# Shaping a minibinder against a TlpA family disulfide reductase

A surface that sets aromatic rings beside carboxylates poses two chemical problems at once: the rings favor shelter from water, while the charges are costly to bury without polar partners. The site studied here, on a TlpA family protein disulfide reductase from Flavobacterium, presented this mixture, mostly on loops.

Target sequence: MTDFSAPNPQGKIVSLKESLGKVTIVDFWASWCGPCRKENPNVVAIYKELHAKGLNIVGVSLDKEAKAWKEAIAKDGLVWTQVSHLKFWDEPIAIQYKVESIPATFILDQSGNIVAQDLRGDALKAKIIELLAK

Starting sequence of the 68-residue minibinder: DEEFNGMMETVEYHIRKVRRHLRRNPDPELRRELERLRRQARRARTAAQLYRLNRDFIRLRRRFGVEQ

Computed backbone of the complex, before any changes:
């Protein structure tokens, strides 16, 4: 069971199901997570290159403060779907996905099945390209 | 450094949650495990150690049903 619903920064409830692309990344991060912030430019570059080819990304933040969350989205250019219950490590989506550390990435097919996880950098991009070519 | 301090805050968050749980649900095994992990937190010197400790706290909370 991979589907979830959660508020975006404007308070609108968004579901994973309505956010699925041909390939979807569910990206667990937080504004306070140094390694997450360091990876964000790579994810932005991947999104810019591959979004038109069928890649969607859903960012799930383990922030507890809306201001810090929104500021990090803006500063790092995270223009894709973003959601959070603002529950820090008690974020229900992180519990559902059994996330024990961040950054954490899950790659989903168009039916919402997890087909890979915990890839970063060049390996992440290579896997997305592979899946988009199917 | 900022990453170390941020991770220490996450570890302290878990400690507070486990302590609250123990006040309502005394459990000697959980108390022993909490103290073991707290000692590791006091001795931690790198962010990497705190990331591992954060994972250990999450697993501890799941094992004992500490509110998530």
């Amino acid at each position: 069971m991979t589907d979830f619903s959660a508020p975006n920064p404007q308070g609108k409830i968004v579901s994973l199901k309505e956010s699925l692309g041909k390939v979807t990344i569910v990206d667990f991060w937080a504004s306070w997570c140094g390694p997450c912030r360091k990876e964000n430019p790579n994810v932005v570059a991947i999104y810019k290159e591959l979004h038109a080819k069928g890649l969607n990304i859903v960012g799930v933040s383990l922030d507890k403060e809306a201001k810090a969350w929104k500021e990090a989205i803006a500063k790092d250019g995270l223009v894709w779907t973003q959601v959070s219950h603002l529950k820090f490590w008690d974020e229900p989506i992180a519990i559902q996905y059994k996330v024990e550390s961040i950054p954490a990435t899950f790659i989903l097919d168009q039916s919402g099945n997890i087909v890979a996880q915990d890839l970063r950098g060049d390996a992440l991009k290579a896997k997305i390209i592979e899946l988009l070519a199917k | 450094d900022e990453e170390f301090n941020g991770m220490m805050e996450t570890v302290e968050y878990h400690i507070r949650k486990v302590r609250r749980h123990l006040r309502r649900n005394p459990d000697p095994e959980l108390r022993r495990e909490l103290e073991r992990l707290r000692r590791q937190a006091r001795r931690a010197r790198t962010a990497a150690q705190l990331y591992r400790l954060n994972r250990d706290f999450i697993r501890l909370r799941r094992r004992f049903g500490v509110e998530q």

All structures and outcomes below came from a predictive model, not from laboratory measurement. A script chose the changes to the binder, and each mutant was compared with the template, meaning the best design up to that point.

## 1. Isoleucine 58 to tyrosine

Ile58, in the binder's third helix, rested against the target's Trp89 and Glu100. With tyrosine there, the mutant ranked worse. It could not be placed reliably on the target, perhaps because the ring was too bulky for the space isoleucine had filled.

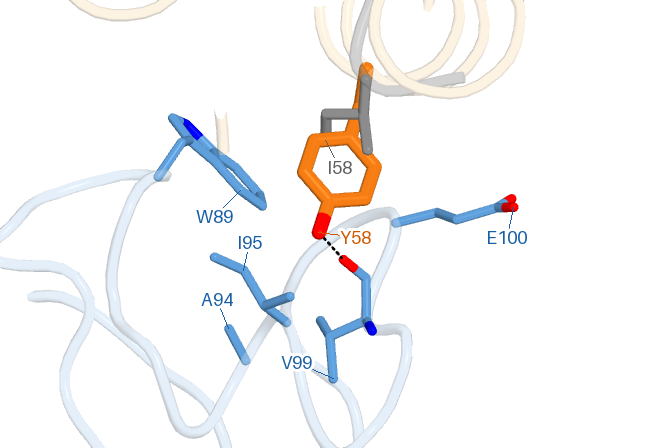
Isoleucine 58 to tyrosine, with the old side chain in gray, the new one in orange and target residues, including Trp89 and Glu100, in blue. Throughout, dashed lines are the polar contacts of just the one model drawn; the description keeps to bonds found in a majority of the models.

## 2. Tyrosine 13 to asparagine

In the first helix, Tyr13 lay against the target's Phe88 and Asp90 and hydrogen-bonded to the latter. Asparagine made the modelled interaction far weaker, and no dependable pose emerged. A short amide probably could supply neither the aromatic surface nor the reach of tyrosine.

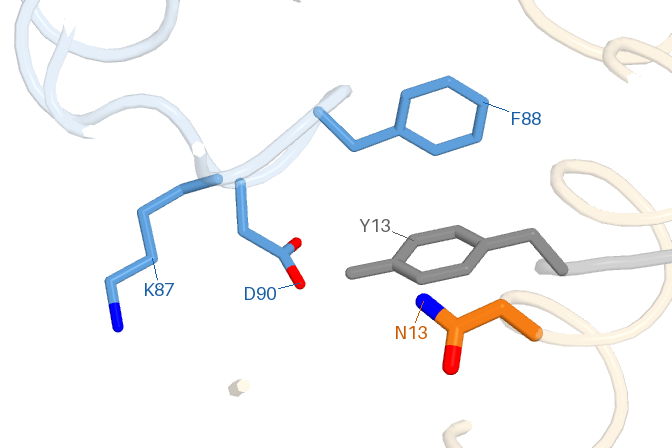
Tyrosine 13 to asparagine, with target Lys87, Phe88 and Asp90.

## 3. Changes at positions 13, 54 and 67

This mutant combined tyrosine 13 to asparagine, asparagine 54 to valine and glutamate 67 to arginine. Tyr13 had engaged target Phe88 and Asp90, Asn54 in the third helix had touched target Trp89, and Glu67 in the tail had grazed target Asp90. The combination ranked lower and its placement was uncertain. Losing the tyrosine was a plausible cause, although the three effects could not be separated.

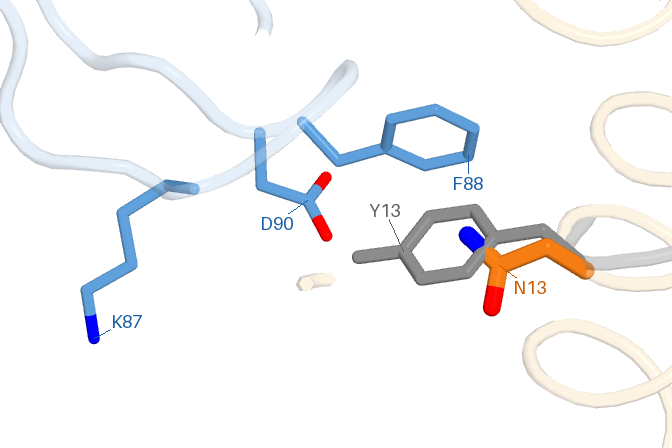
Tyrosine 13 to asparagine, overlaid on the template's pose near target Lys87, Phe88 and Asp90.

## 4. Arginine 61 to methionine

Arg61, in the third helix, formed a salt bridge with the target's Asp90. The methionine mutant ranked worse and lacked a well-defined pose. Methionine is long but uncharged, so this template appeared to depend on the ion pair.

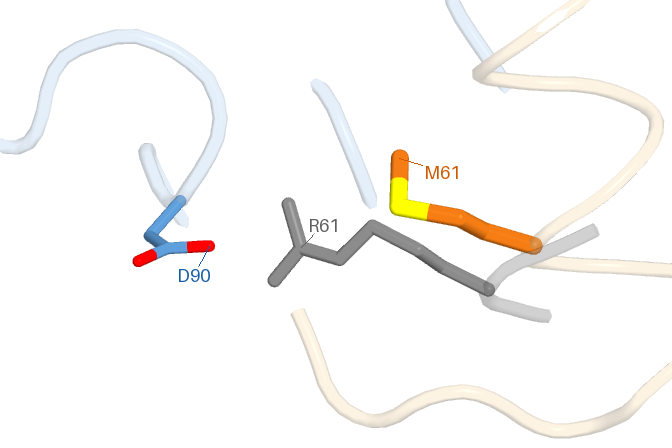
Arginine 61 to methionine, beside target Asp90.

## 5. Glutamine 68 to serine

The binder's last residue, Gln68, leaned on target Ile95. Serine left the ranking essentially unchanged, and the template was retained. The new side chain touched target Asp90 instead, possibly exchanging one modest contact for another.

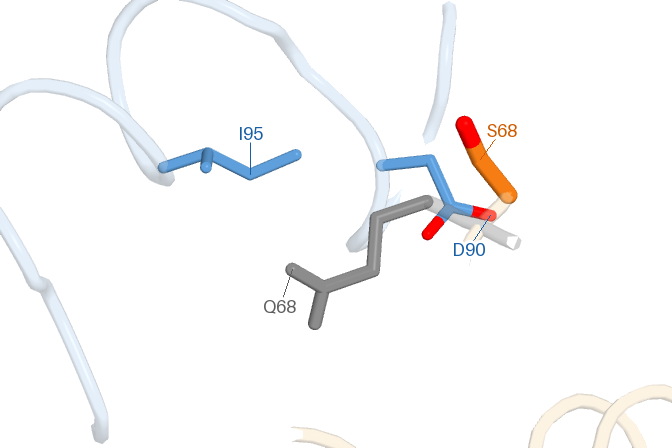
Glutamine 68 to serine, with target Asp90 and Ile95.

## 6. Changes at positions 54, 59 and 61

The third helix received asparagine 54 to leucine, arginine 59 to tyrosine and arginine 61 to histidine. Asn54 had contacted target Trp89, while the arginines had paired with target Glu100 and Asp90, respectively. This mutant ranked far lower, with no trustworthy pose. Removing both positive charges opposite acidic residues offered a likely explanation, though no single change could be blamed.

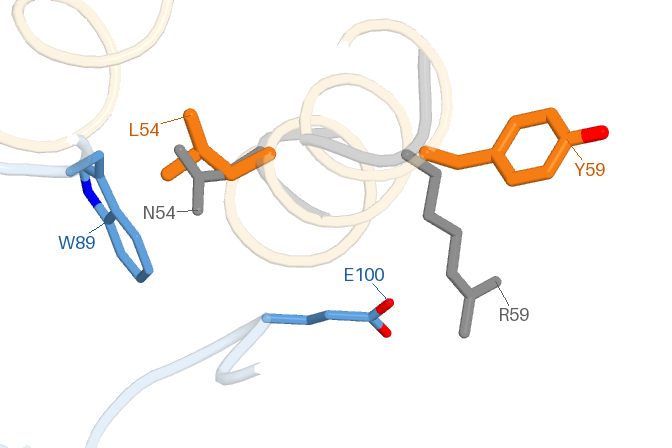
Asparagine 54 to leucine and arginine 59 to tyrosine, overlaid on the template's pose near target Trp89 and Glu100.

## 7. Threonine 10 to methionine

Thr10, in the first helix, nestled among the target's Trp32, Phe88 and Trp89. The modelled interaction got weaker with methionine, and the binder's position became uncertain. Methionine often suits aromatic neighbors, but here there may have been room only for a short side chain.

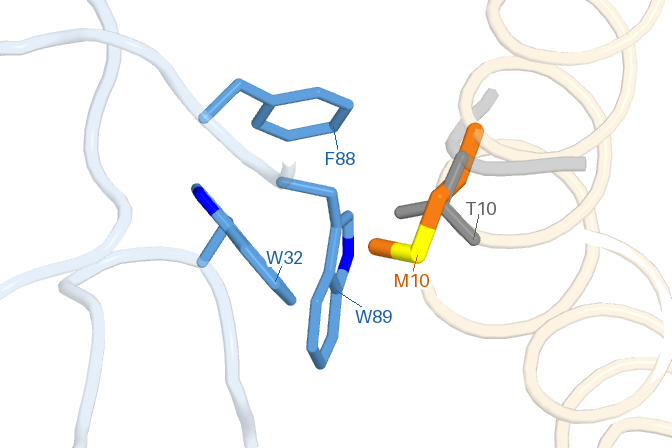
Threonine 10 to methionine, among target Trp32, Phe88 and Trp89.

## 8. Glutamate 67 to aspartate

The tail residue Glu67 made only glancing contact with target Asp90. Shortened to aspartate, it gave a mutant that ranked better and became the template. Asp67 just brushed target Asp90 and Ile95, but the binder's Gln68 gained a hydrogen bond to the backbone of target Trp89. The benefit may therefore have come indirectly, from how the tail settled.

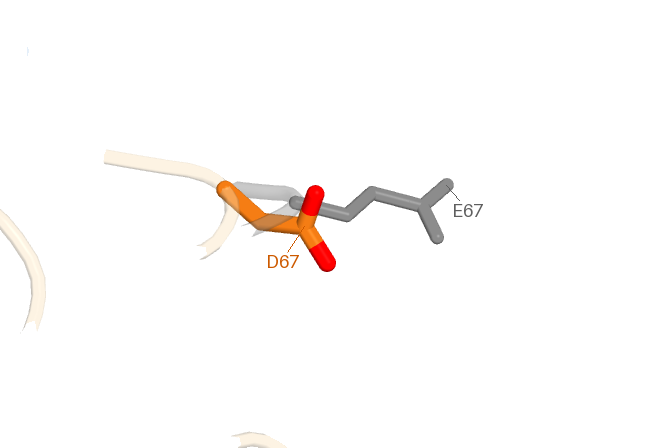
Glutamate 67 to aspartate, with no target residue near enough to be drawn.

## 9. Threonine 10 to arginine

In the new template, Thr10 sat against target Phe88 and Trp89. The arginine mutant ranked lower. Arg10 contacted target Trp89 and Glu100 and hydrogen-bonded to the latter's backbone. The binder shifted, bringing its Glu3 to target Trp32 and Gly34 and its Glu9 to target Phe88, while its Tyr13 lost hold of target Phe88 and Asp90. The gains apparently did not repay that loss.

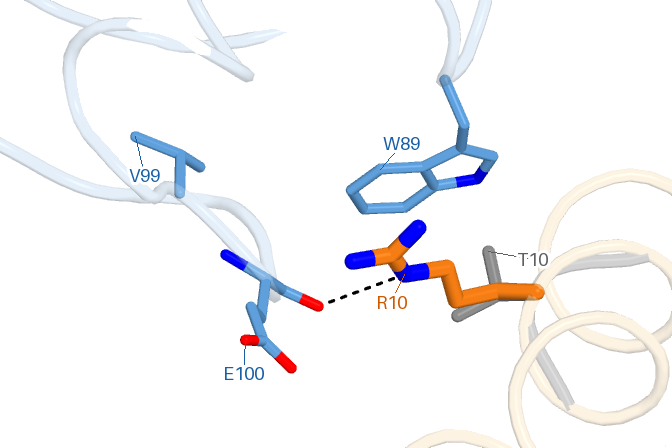
Threonine 10 to arginine, with the old binder laid onto the new pose near target Trp89, Val99 and Glu100.

## 10. Asparagine 54 to aspartate

Asn54 lay against target Trp89, and aspartate offered a similar shape with a negative charge. The modelled interaction got stronger, and the change was carried forward.

Asp54 itself scarcely reached target Ser101, but the binder moved. Its Glu9 gained a salt bridge with target Lys64 and contact with target Phe88, and its Thr10 hydrogen-bonded to target Trp89. Meanwhile, binder His14 and Ile58 left that tryptophan, and binder Arg59 no longer lay against target Glu100. The carboxylate may have been a poor neighbor for the ring, favoring a different arrangement of the whole interface.

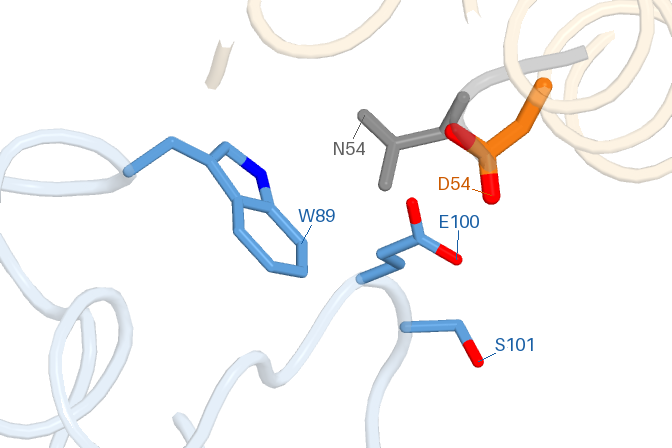
Asparagine 54 to aspartate, with target Trp89, Glu100 and Ser101.

## 11. Changes at positions 3, 13 and 58

Glutamate 3 to leucine was combined with tyrosine 13 to valine and isoleucine 58 to tyrosine. Glu3 had hydrogen-bonded to the backbone of target Gly34, Tyr13 had engaged target Trp89 and Asp90, and Ile58 had touched target Glu100. The mutant ranked far worse and could not be positioned with confidence. This agreed with earlier losses at positions 13 and 58, but left the role of Glu3 unresolved.

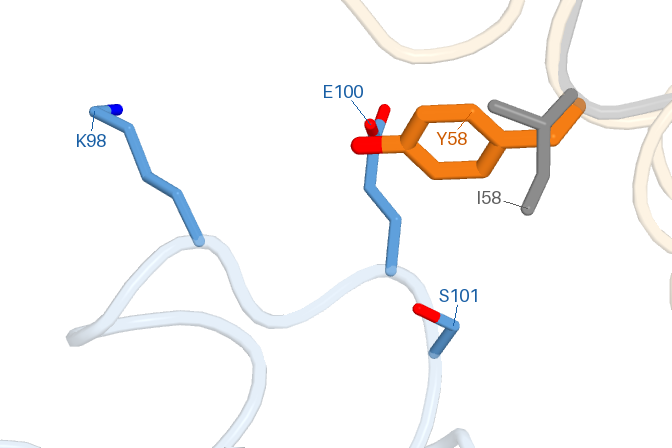
Isoleucine 58 to tyrosine, overlaid on the template's pose near target Lys98, Glu100 and Ser101.

## 12. Arginine 62 to methionine

From the third helix, Arg62 formed a salt bridge with target Glu100. Methionine left the modelled interaction much weaker and the pose unresolved. The target's carboxylate probably needed the positive partner that this change removed.

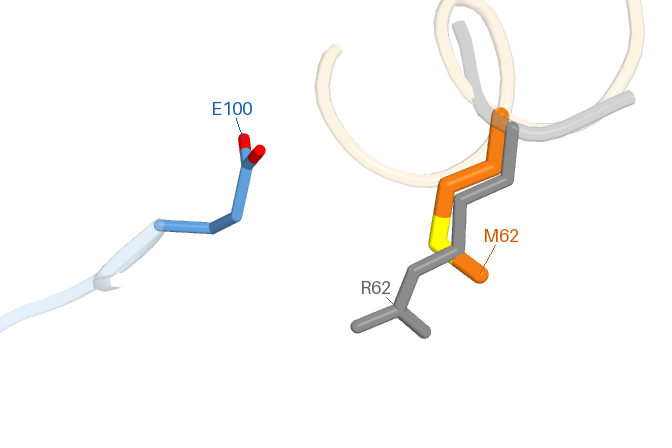
Arginine 62 to methionine, beside target Glu100.

## 13. Threonine 10 to leucine

Thr10 now both touched target Trp89 and hydrogen-bonded to it. Leucine ranked far lower and yielded no reliable placement. It lacks the hydroxyl and, like methionine and arginine, is larger than threonine, which suggested a preference for a small polar residue.

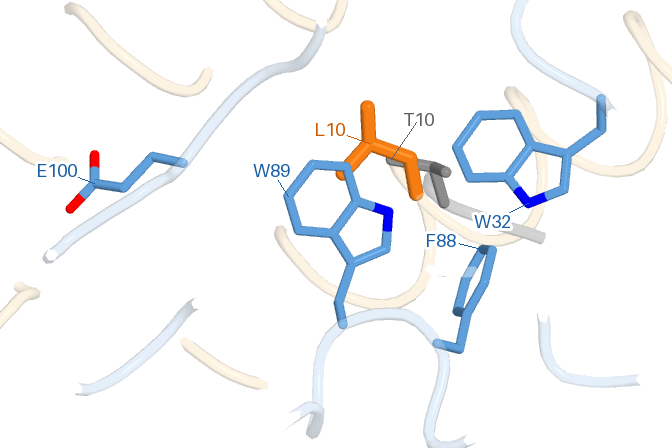
Threonine 10 to leucine, with target Trp32, Phe88, Trp89 and Glu100.

## 14. Glutamate 2 to leucine

At the start of the first helix, Glu2 only skimmed the target's Ser31, Trp32 and Ala68. The leucine mutant ranked higher and replaced the template. Leu2 settled against target Ser31 and Trp32, and binder Tyr51 gained a hydrogen bond to the backbone of target Gly34. A nonpolar side chain probably covered the indole ring better than a carboxylate could.

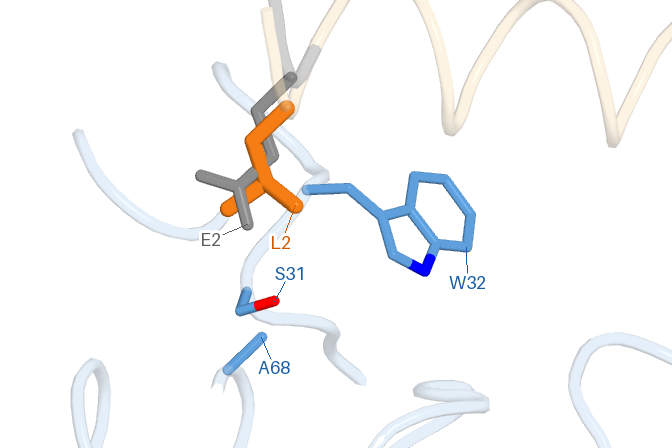
Glutamate 2 to leucine, with target Ser31, Trp32 and Ala68.

## 15. Changes at positions 2, 10 and 58

Leucine 2 to isoleucine came with threonine 10 to methionine and isoleucine 58 to threonine. Leu2 had covered target Ser31 and Trp32, Thr10 had hydrogen-bonded to target Trp89, and Ile58 had lightly touched target Glu100 and Ser101. The modelled interaction became far weaker, without a credible pose. Methionine 10 had already been unfavorable alone, although the other changes may have contributed.

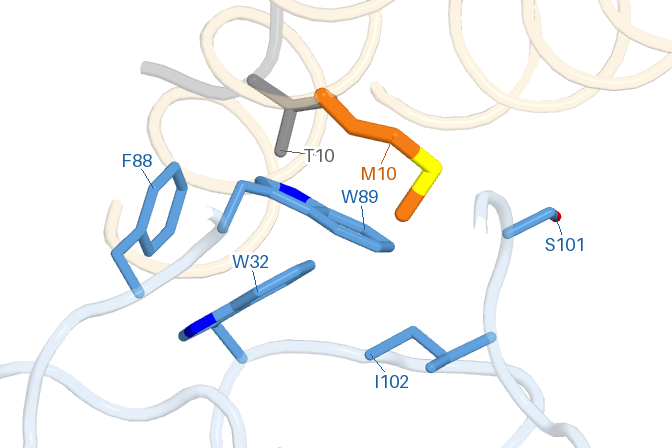
Threonine 10 to methionine, with target residues including Trp32, Phe88 and Trp89.

## 16. Changes at positions 9, 14 and 61

This mutant carried glutamate 9 to aspartate, histidine 14 to lysine and arginine 61 to methionine. Glu9 had paired with target Lys64 and touched target Phe88, whereas His14 and Arg61 had no persistent partners on the target. It ranked better, and all three changes were kept.

Asp9 preserved the glutamate's contacts, Lys14 hydrogen-bonded to the backbone of target Glu100, and Met61 made no lasting contact. The lysine was a plausible source of the gain but was not tested alone. Methionine 61, unfavorable earlier, was probably tolerated because Arg61 no longer had a salt bridge to lose.

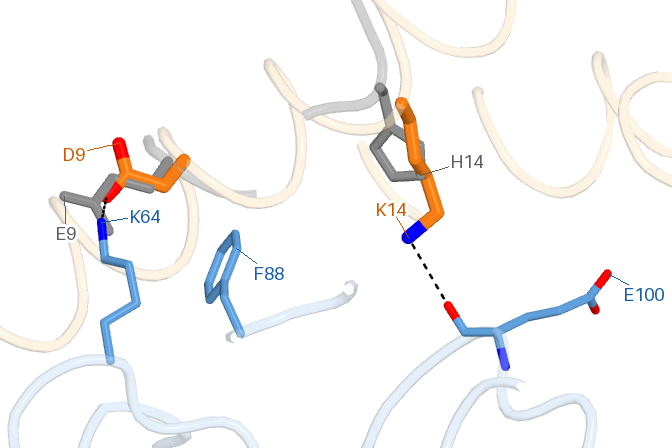
Glutamate 9 to aspartate and histidine 14 to lysine, with target Lys64, Phe88 and Glu100.

## 17. Aspartate 9 to glutamate

Asp9 paired with target Lys64 and lay against target Phe88. With glutamate restored, the mutant ranked about the same, so the template kept aspartate. Both acids made the same contacts, suggesting that length mattered little and that the preceding gain arose at position 14, position 61 or both.

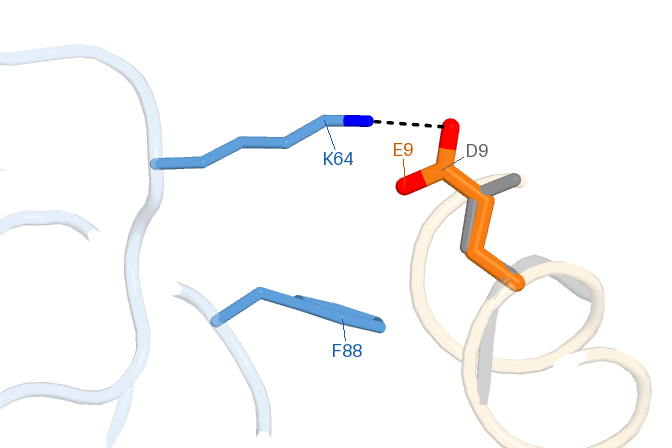
Aspartate 9 to glutamate, with target Lys64 and Phe88.

## 18. Glycine 6 to leucine

Gly6, in the first helix, made marginal contact with target Trp32 and Phe88. The leucine mutant ranked much worse and had no dependable pose. The absence of a side chain may have been what let the helix approach these rings.

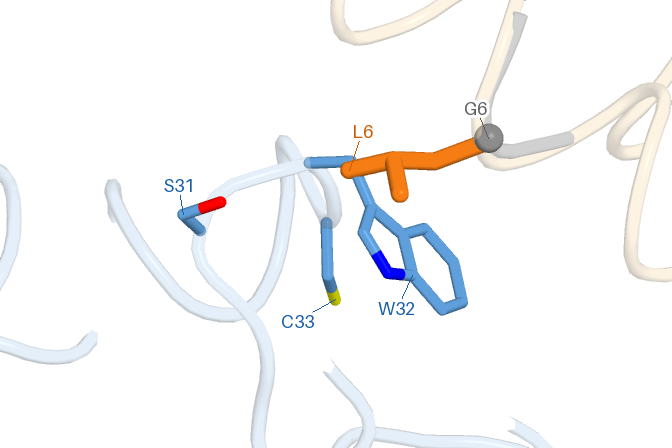
Glycine 6 to leucine, overlaid on the template's pose near target Ser31, Trp32 and Cys33.

## The final design and what the predictions favored

Mutant 16 was the best design overall, ranking far better than the start with a confidently predicted interface. It differed from the start by Leu2, Asp9, Lys14, Asp54, Met61 and Asp67.

Final sequence: DLEFNGMMDTVEYKIRKVRRHLRRNPDPELRRELERLRRQARRARTAAQLYRLDRDFIRLMRRFGVDQ

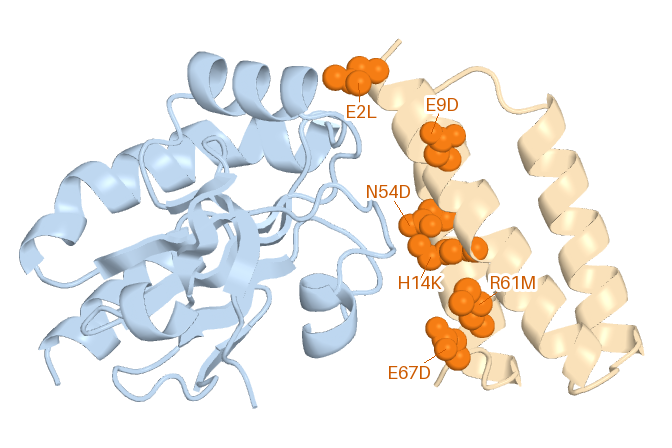
The final complex, with the target in pale blue, the binder in pale orange and side chains that differ from the start as orange spheres.

The predictions favored a first helix fitted closely to the target's aromatic loops. This meant a nonpolar leucine at position 2 against target Trp32, a small hydrogen-bonding threonine at 10 against target Trp89, and a tyrosine at 13 spanning target Phe88, Trp89 and Asp90. Binder Glu3, Met7 and Tyr51 added contacts around target Trp32, Gly34 and Pro35, though none was changed alone.

Around this center, the favored design placed an acid of either length at position 9 opposite target Lys64. It met target Glu100 with a positive arginine at 62, a nonpolar isoleucine at 58 and a lysine at 14 reaching the backbone. Aspartates at 54 and 67 were also preferred, apparently for indirect reasons.

The predictions argued against added bulk at positions 6 and 10, tyrosine at 58, a short replacement for Tyr13, and loss of the charge at 62. Nonpolar side chains seemed to help beside the aromatic rings only where there was room, and an arginine appeared dispensable only once it had lost its acidic partner.